User: A lysine on a helix of the bacterial toxin YafQ, an mRNA interferase, meets two heavy-chain loops of this antibody Fv. What surrounds it?

Target: MRQPRYSSQFKRDVKSAQKRGKDMNKLKVLMRLLIDNRPLPANYQDHLLRGEWKAFRDAHIEPDWLLIYKVVGDVVRFERTGRHSDLFDE

Starting design: VH: QVQLQQSGPGLVKPSQTLSLTCGISGDSVSSTESTWNWLRQSPSRGLEWLGRTFYFIGWQNDYAVSMKSRITINPDTSRNQFSLQLNSVTPEDTAVYYCARSRLPFGGIPIYYDMVWGRGTLVTVSS VL: QSVLTQPPSASGTPGQRVTISCSGSSSNIGGNPVNWYQQVPGKPPKLLIYYNDVRHSGVSDRFSGSKSGTSASLAISGLQSEDEADYYCEAWDSSLRSYVFGGGTKLTVL

Structure prediction before any mutation:
């Protein structure tokens, strides 16, 4: 199992998603897979990011609900979550 | 094997606060795998989810929008239980009230999900 | 009025296949997984199907679930007398920020 870490912005992002009516169980499922070091189903479209987000990964909870995270050794860091426009705009 | 033991009065007067408690054995109220729900069921309104409390990056609560102004759900880690308080009740709040644990344990693919209900408590709101 | 729509009743004879529909909207079934519960009179609901089509542990393979668009369906094949119960669908609703249920379907085995 990996050790979870949460950025301050991630904690705020979670509250924002909750206020938008998002099902927190969907986020918990993906985070649980990552903490357990389990293969992600293909529909998450998990992939490496580039540029300023180099070494971070992006997985899709929904088409426009993303999780940005990084794995270093046995630690998984949850950095951001939210809509494309909120995370990458721009 | 989780077991849920509900307690609280079966009769509440209008305008008062309905208070129920759900004791937990076989799990911890602070388990990060588990979410602690209150629901109710009546002939006129059917099944209704009222809200939940859970530990995920600290203690979190979700309340149904319809109940938000009147409801409080609290964990009690020292007694391993969680409670429901519903303020300003009316006869329309008469129902069988359930506590329930939903759980996302790790397992194969697809993700395993479990939901265990308490036996229910009939609460009547009447003068 | 329940948020999710189910027929109030369904019936069949032993050995038949019965389906129970559950109709919702884009804010619930359209974007979120569906669970199904069985309730025998005098008892609390029991989880049958979660995540649209996954049978809960110990549930007979005669039960199956499916989802298409904003609708879901529970199918019971090889109908048996013990299948006589009330059946409810459930999904998260993003607009109401809550789990929402169907009104229930009373299944009678003739």
């Amino acid at each position: 199992m990996r050790q979870p870490r949460y950025s301050s912005q991630f904690k705020r992002d979670v509250k924002s998603a909750q206020k938008r009516g998002k099902d927190m169980n969907k986020l918990k499922v993906l985070m649980r897979l990552l903490i357990d070091n389990r293969p992600l189903p293909a529909n998450y479209q998990d992939h490496l990011l580039r540029g300023e987000w180099k070494a971070f990964r992006d997985a899709h909870i929904e088409p426009d609900w993303l999780l940005i995270y990084k794995v270093v050794g046995d630690v998984v860091r949850f950095e951001r979550t939210g809509r494309h426009s909120d995370l990458f705009d721009e | 094997q989780v077991q849920l033991q509900q307690s609280g009065p079966g009769l509440v007067k209008p305008s008062q606060t309905l208070s129920l408690t759900c004791g937990i054995s076989g799990d911890s109220v602070s388990s990060t795998e588990s979410t602690w729900n209150w629901l109710r069921q009546s002939p006129s309104r059917g099944l209704e989810w009222l809200g939940r409390t859970f530990y995920f990056i600290g203690w979190q609560n979700d309340y149904a929008v319809s109940m938000k102004s009147r409801i409080t759900i609290n964990p009690d880690t020292s007694r391993n239980q969680f409670s429901l308080q519903l303020n300003s009740v009316t006869p329309e709040d008469t129902a069988v009230y359930y506590c329930a644990r939903s759980r996302l344990p790790f397992g194969g693919i697809p993700i395993y999900y479990d939901m265990v209900w308490g036996r229910g408590t009939l609460v009547t709101v009447s003068s | 009025q329940s948020v999710l729509t189910q027929p109030p009743s369904a019936s069949g004879t032993p050995g038949q296949r019965v389906t129970i529909s559950c109709s919702g909207s884009s804010s619930n079934i359209g974007g979120n997984p569906v669970n199904w519960y069985q309730q025998v009179p005098g008892k609390p609901p029991k989880l049958l199907i979660y995540y649209n089509d996954v049978r809960h542990s110990g549930v007979s393979d005669r039960f199956s679930g499916s989802k298409s668009g904003t609708s879901a369906s529970l199918a019971i094949s090889g109908l048996q007398s013990e299948d006589e119960a009330d059946y409810y669908c459930e999904a998260w609703d993003s607009s109401l920020r809550s789990y929402v249920f169907g009104g229930g379907t009373k299944l009678t085995v003739l």

Model: That is K28, in a largely helical site rich in lysine and arginine. Nearby are a hydrophobic patch, including Y6, F10 and M31, and a loop from G21 to D23. Target residues have no prefix, while H: and L: mark the binder's heavy and light chains, each numbered sequentially rather than by an antibody scheme. Nothing here is measured: the structures and all effects on binding are a model's predictions.

User: As a first step, does H:I57G raise, lower or preserve binding?

Model: It lowers predicted binding sharply. H:I57, in CDR-H2, rests against Y6, F10 and K11, and with glycine there the complex cannot be placed reliably. Losing that hydrophobic cover, and perhaps loosening the loop, is the likely cost.

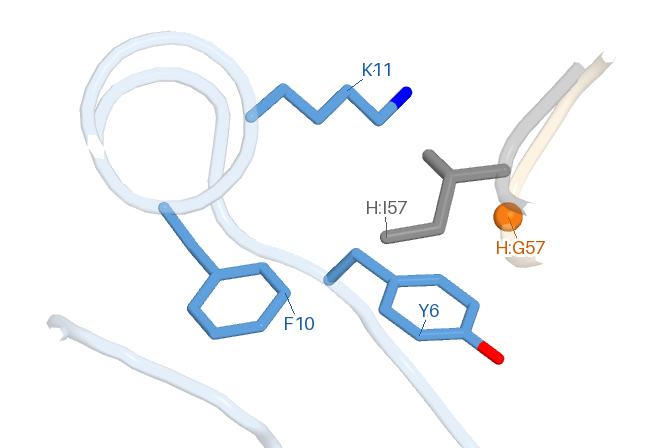
H:I57G beside Y6, F10 and K11, with the old side chain gray, the new one orange and target residues blue. In every panel, a dashed line is a polar contact in that particular model; some don't hold up in repeat predictions, and the text doesn't count them.

User: Is the binder improved by H:F54W?

Model: It appears so in the prediction, and this becomes the baseline. In CDR-H2, H:F54 only grazes K28, whereas tryptophan lies against both M24 and K28. The larger ring probably fills space that phenylalanine leaves open. H:T32 also gains a backbone hydrogen bond to K28.

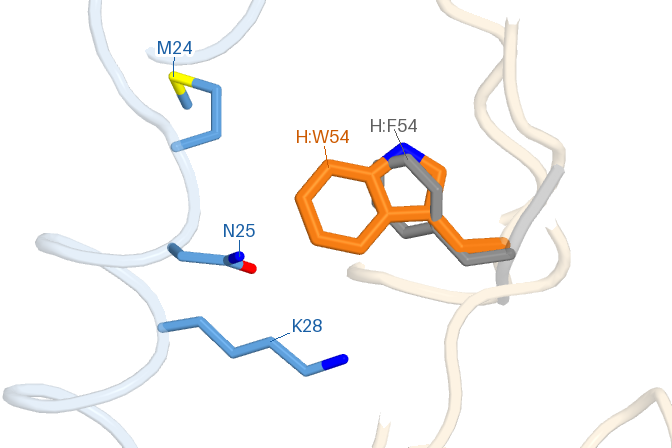
H:F54W with target residues M24, N25 and K28.

User: Is binding enhanced by H:S102E?

Model: Yes, predicted binding is enhanced, and the change joins the baseline. This CDR-H3 serine has no lasting contact with the target, but glutamate hydrogen-bonds to N25. Its extra length seems to bring an acceptor within reach of that amide.

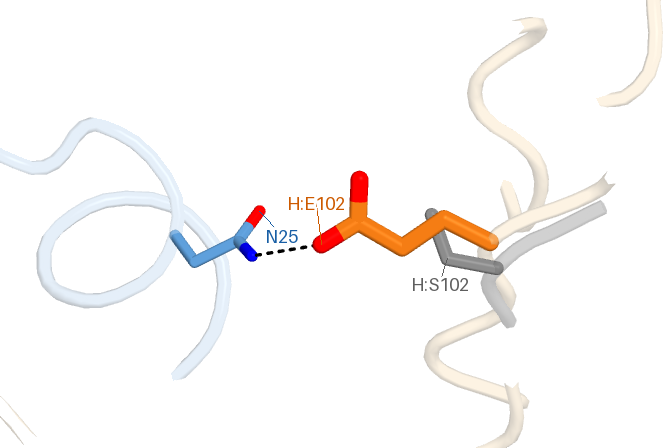
H:S102E with target residue N25.

User: How does L:S94R fare against the baseline?

Model: About equally in the model, so serine stays. In CDR-L3, L:S94 hydrogen-bonds to the backbone of G21, while arginine simply leans on that residue. The exchange appears to be an even one.

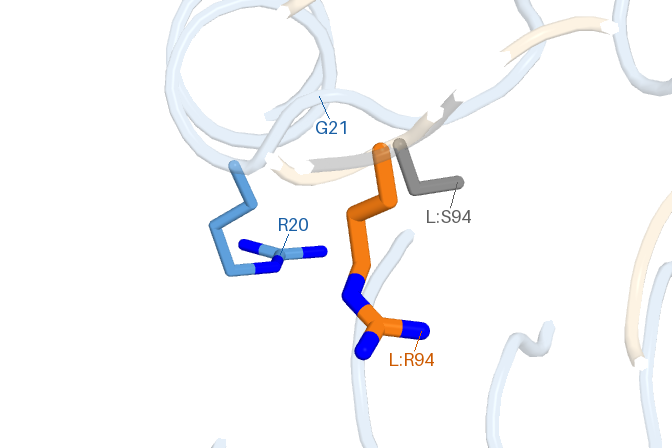
L:S94R with target residues R20 and G21.

User: True or false: L:N32D would outperform the baseline.

Model: False, it is predicted to underperform badly. The CDR-L1 asparagine hydrogen-bonds to K26. Aspartate makes that a salt bridge, but also puts negative charge near D23 and E62, and the repulsion may outweigh the gain. Elsewhere, H:R52 gains a salt bridge with D23, while H:F56 leaves L27 and L:S94 loses its bond to G21.

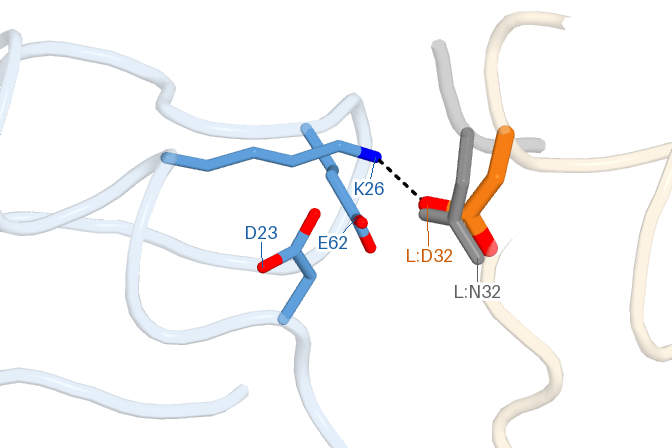
L:N32D with target residues D23, K26 and E62.

User: Does L:S94G make a better or a worse binder?

Model: Neither; computed binding stays comparable, and the baseline stands. Glycine gives up the hydrogen bond to G21 and only brushes R20 and G21, while H:F106 picks up contact with D36. That hydrogen bond again looks dispensable.

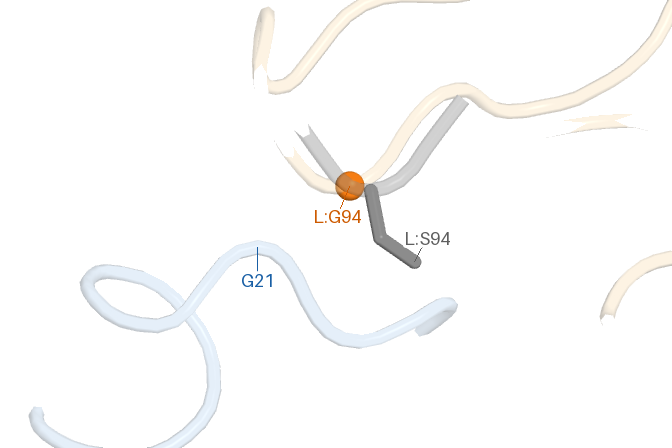
L:S94G with target residue G21.

User: Does L:P33Y raise, lower or preserve binding?

Model: It preserves predicted binding and is not carried forward. The CDR-L1 proline hardly reaches D23 and K26, whereas tyrosine settles against K26. The added contact apparently brings no net benefit.

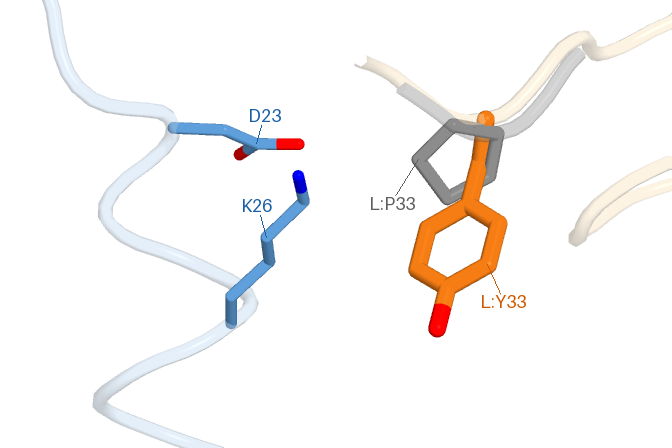
L:P33Y with target residues D23 and K26.

User: Is the binder improved by H:F56W?

Model: It appears not; the prediction is about level, so phenylalanine stays. H:F56, in CDR-H2, sits against L27, K28 and M31, and tryptophan adds M24. H:E33 gains a salt bridge with R32 and H:F106 meets D36, but H:W54 loses its contact with K28. The two nearby tryptophans may compete for room, offsetting the gains.

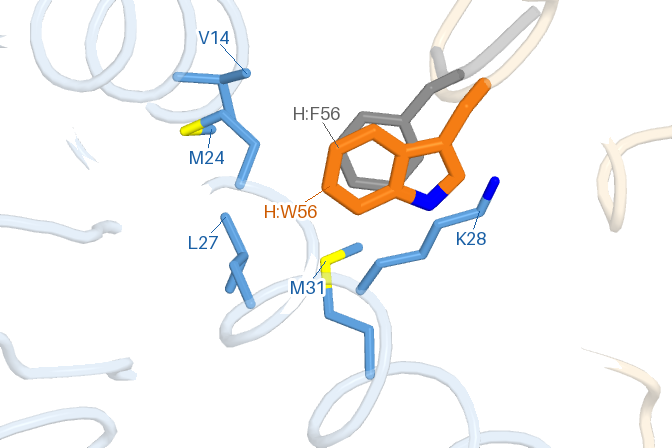
H:F56W with target residues M24, L27, K28 and M31.

User: Is binding enhanced by H:T35G?

Model: No, it is predicted to be greatly diminished. In the baseline this CDR-H1 threonine only skims K28, yet glycine leaves the model without a dependable bound arrangement. So light a contact does not explain the loss. The branched side chain may help hold the loop in shape.

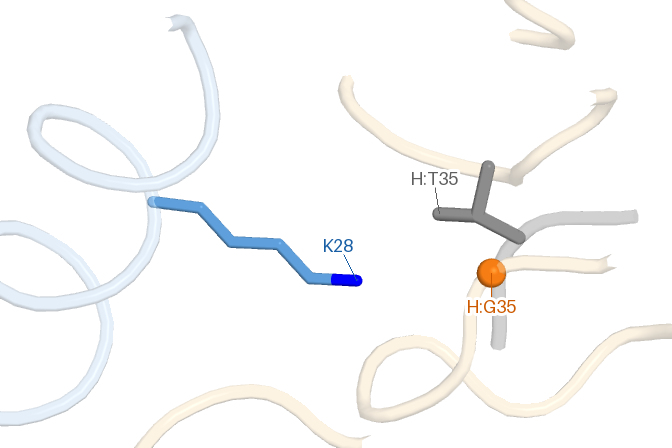
H:T35G with target residue K28.

User: How does H:F56Y fare against the baseline?

Model: It fares far worse in the prediction. Of phenylalanine's contacts with L27, K28 and M31, tyrosine keeps only M31. Since the bulkier tryptophan is tolerated, size alone is an unlikely cause. More plausibly, a hydroxyl at the ring's tip fits poorly against this nonpolar surface.

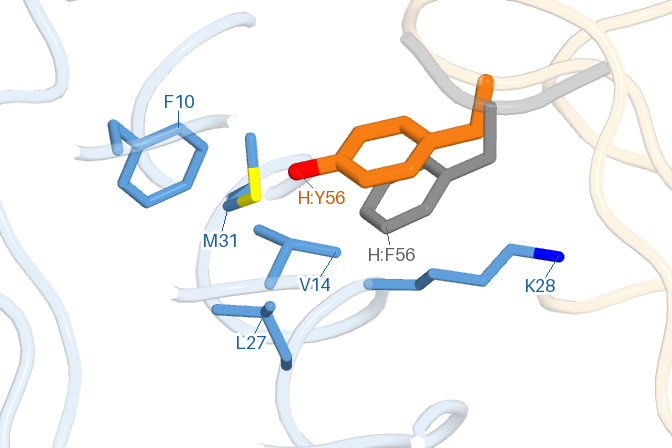
H:F56Y with target residues F10, V14, L27, K28 and M31.

User: True or false: H:F56L would outperform the baseline.

Model: True, it is expected to, and it is carried forward. Leucine lets go of L27, keeps K28 and M31, and adds a backbone hydrogen bond to Y6. H:S34 gains a backbone hydrogen bond to K28, and salt bridges form from H:E33 to R32 and from H:R52 to D23. In exchange, H:I57 leaves K11 and L:S94 loses its bond to G21. A smaller nonpolar side chain may let the heavy chain seat more snugly.

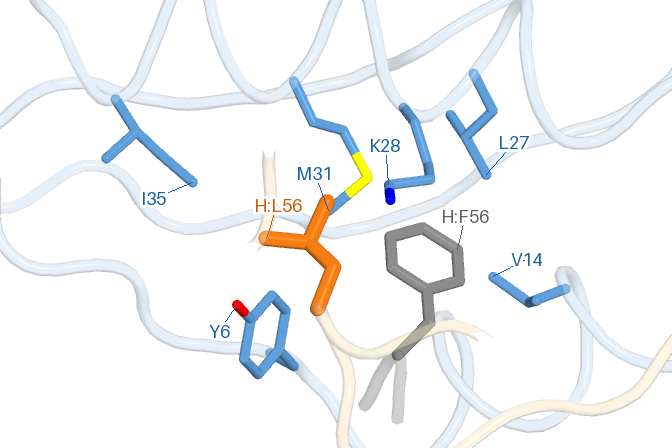
H:F56L with target residues Y6, L27, K28 and M31.

User: Does L:G31P make a better or a worse binder?

Model: Neither; modelled binding stays comparable, and glycine is kept. Both residues make the same backbone hydrogen bond from CDR-L1 to K26, which suggests the loop can accept proline's rigidity without profiting from it.

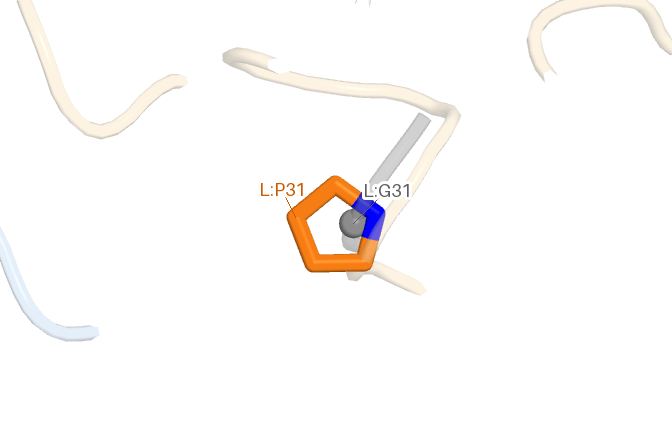
L:G31P, with no target residue near enough to be drawn.

User: Does H:R52G raise, lower or preserve binding?

Model: It lowers predicted binding. Removing this CDR-H2 arginine removes the salt bridge with D23, and glycine makes no stable contact in its place. The backbone bonds from H:T32 and H:S34 to K28 go too, as does the bond from H:D62 to Q18. Hydrogen bonds return between H:T35 and K28 and between L:S94 and G21, but apparently cannot compensate.

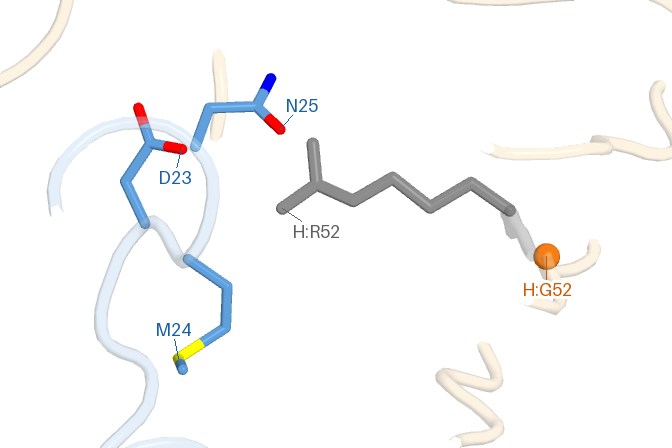
H:R52G with target residues D23, M24 and N25.

User: Is the binder improved by L:S94G now that the baseline includes H:F56L?

Model: It appears not; predicted binding hardly moves, so serine stays. By this step, serine merely rests on G21, and glycine makes only glancing contact with R20 and G21. There seems to be little to lose here.

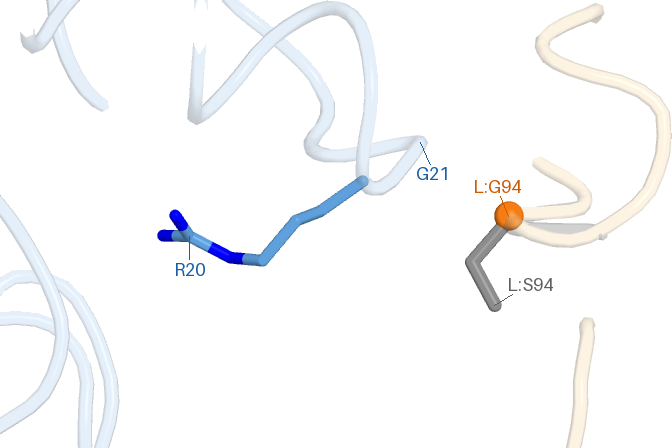
L:S94G with target residues R20 and G21.

User: Is binding enhanced by L:N32V?

Model: No, computed binding is strongly diminished. Valine's side chain cannot make asparagine's hydrogen bond to K26, and it scarcely meets D23 or K26. H:E33 also loses its packing and salt bridge with R32, and H:R52 its bridge with D23. Taken with the aspartate result, this suggests the position needs a polar but uncharged side chain.

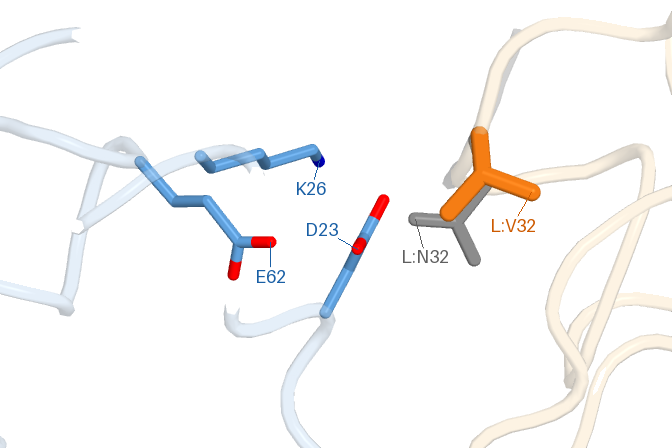
L:N32V with target residues D23, K26 and E62.

User: Which design is best overall?

Model: The one carrying H:F54W + H:F56L + H:S102E. It is predicted to bind far better than the starting design, and its interface is modelled with confidence.

Final design: VH: QVQLQQSGPGLVKPSQTLSLTCGISGDSVSSTESTWNWLRQSPSRGLEWLGRTWYLIGWQNDYAVSMKSRITINPDTSRNQFSLQLNSVTPEDTAVYYCARERLPFGGIPIYYDMVWGRGTLVTVSS VL: QSVLTQPPSASGTPGQRVTISCSGSSSNIGGNPVNWYQQVPGKPPKLLIYYNDVRHSGVSDRFSGSKSGTSASLAISGLQSEDEADYYCEAWDSSLRSYVFGGGTKLTVL

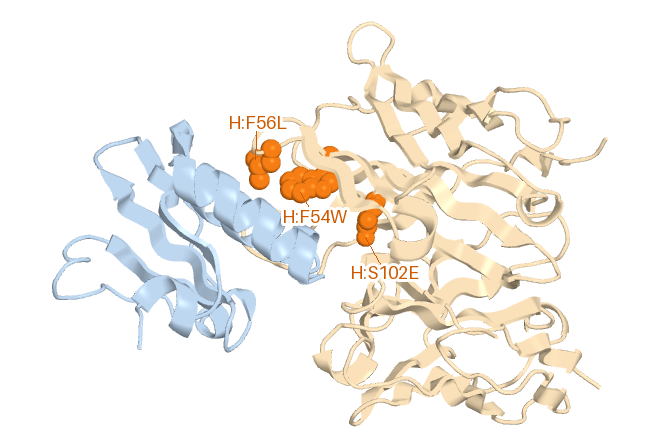
The whole final complex, with the target pale blue, the binder pale orange and the side chains from H:F54W + H:F56L + H:S102E as orange spheres.

User: What does this target want from a binder?

Model: The predictions favor hydrophobic side chains in CDR-H2, each sized to its place. That means a broad ring at H:54 against M24 and K28, leucine at H:56 against K28 and M31, and isoleucine at H:57 over Y6, F10, V14 and M31.

Around that core, they favor well-matched polar partners: glutamate at H:102 for N25, arginine at H:52 for D23, and a neutral amide at L:32 for K26. They also favor keeping H:T35, which hydrogen-bonds to N25 in the final design. L:W92 and L:R97 cover the stretch from K19 to D23, though no step tests them.

The changes tried at L:31, L:33 and L:94 make little predicted difference. The ones to avoid are glycine at H:35, H:52 or H:57, tyrosine at H:56, and valine or aspartate at L:32. Even on so positive a site, the predictions favor an added acid only where it finds a partner without crowding the target's own acidic residues.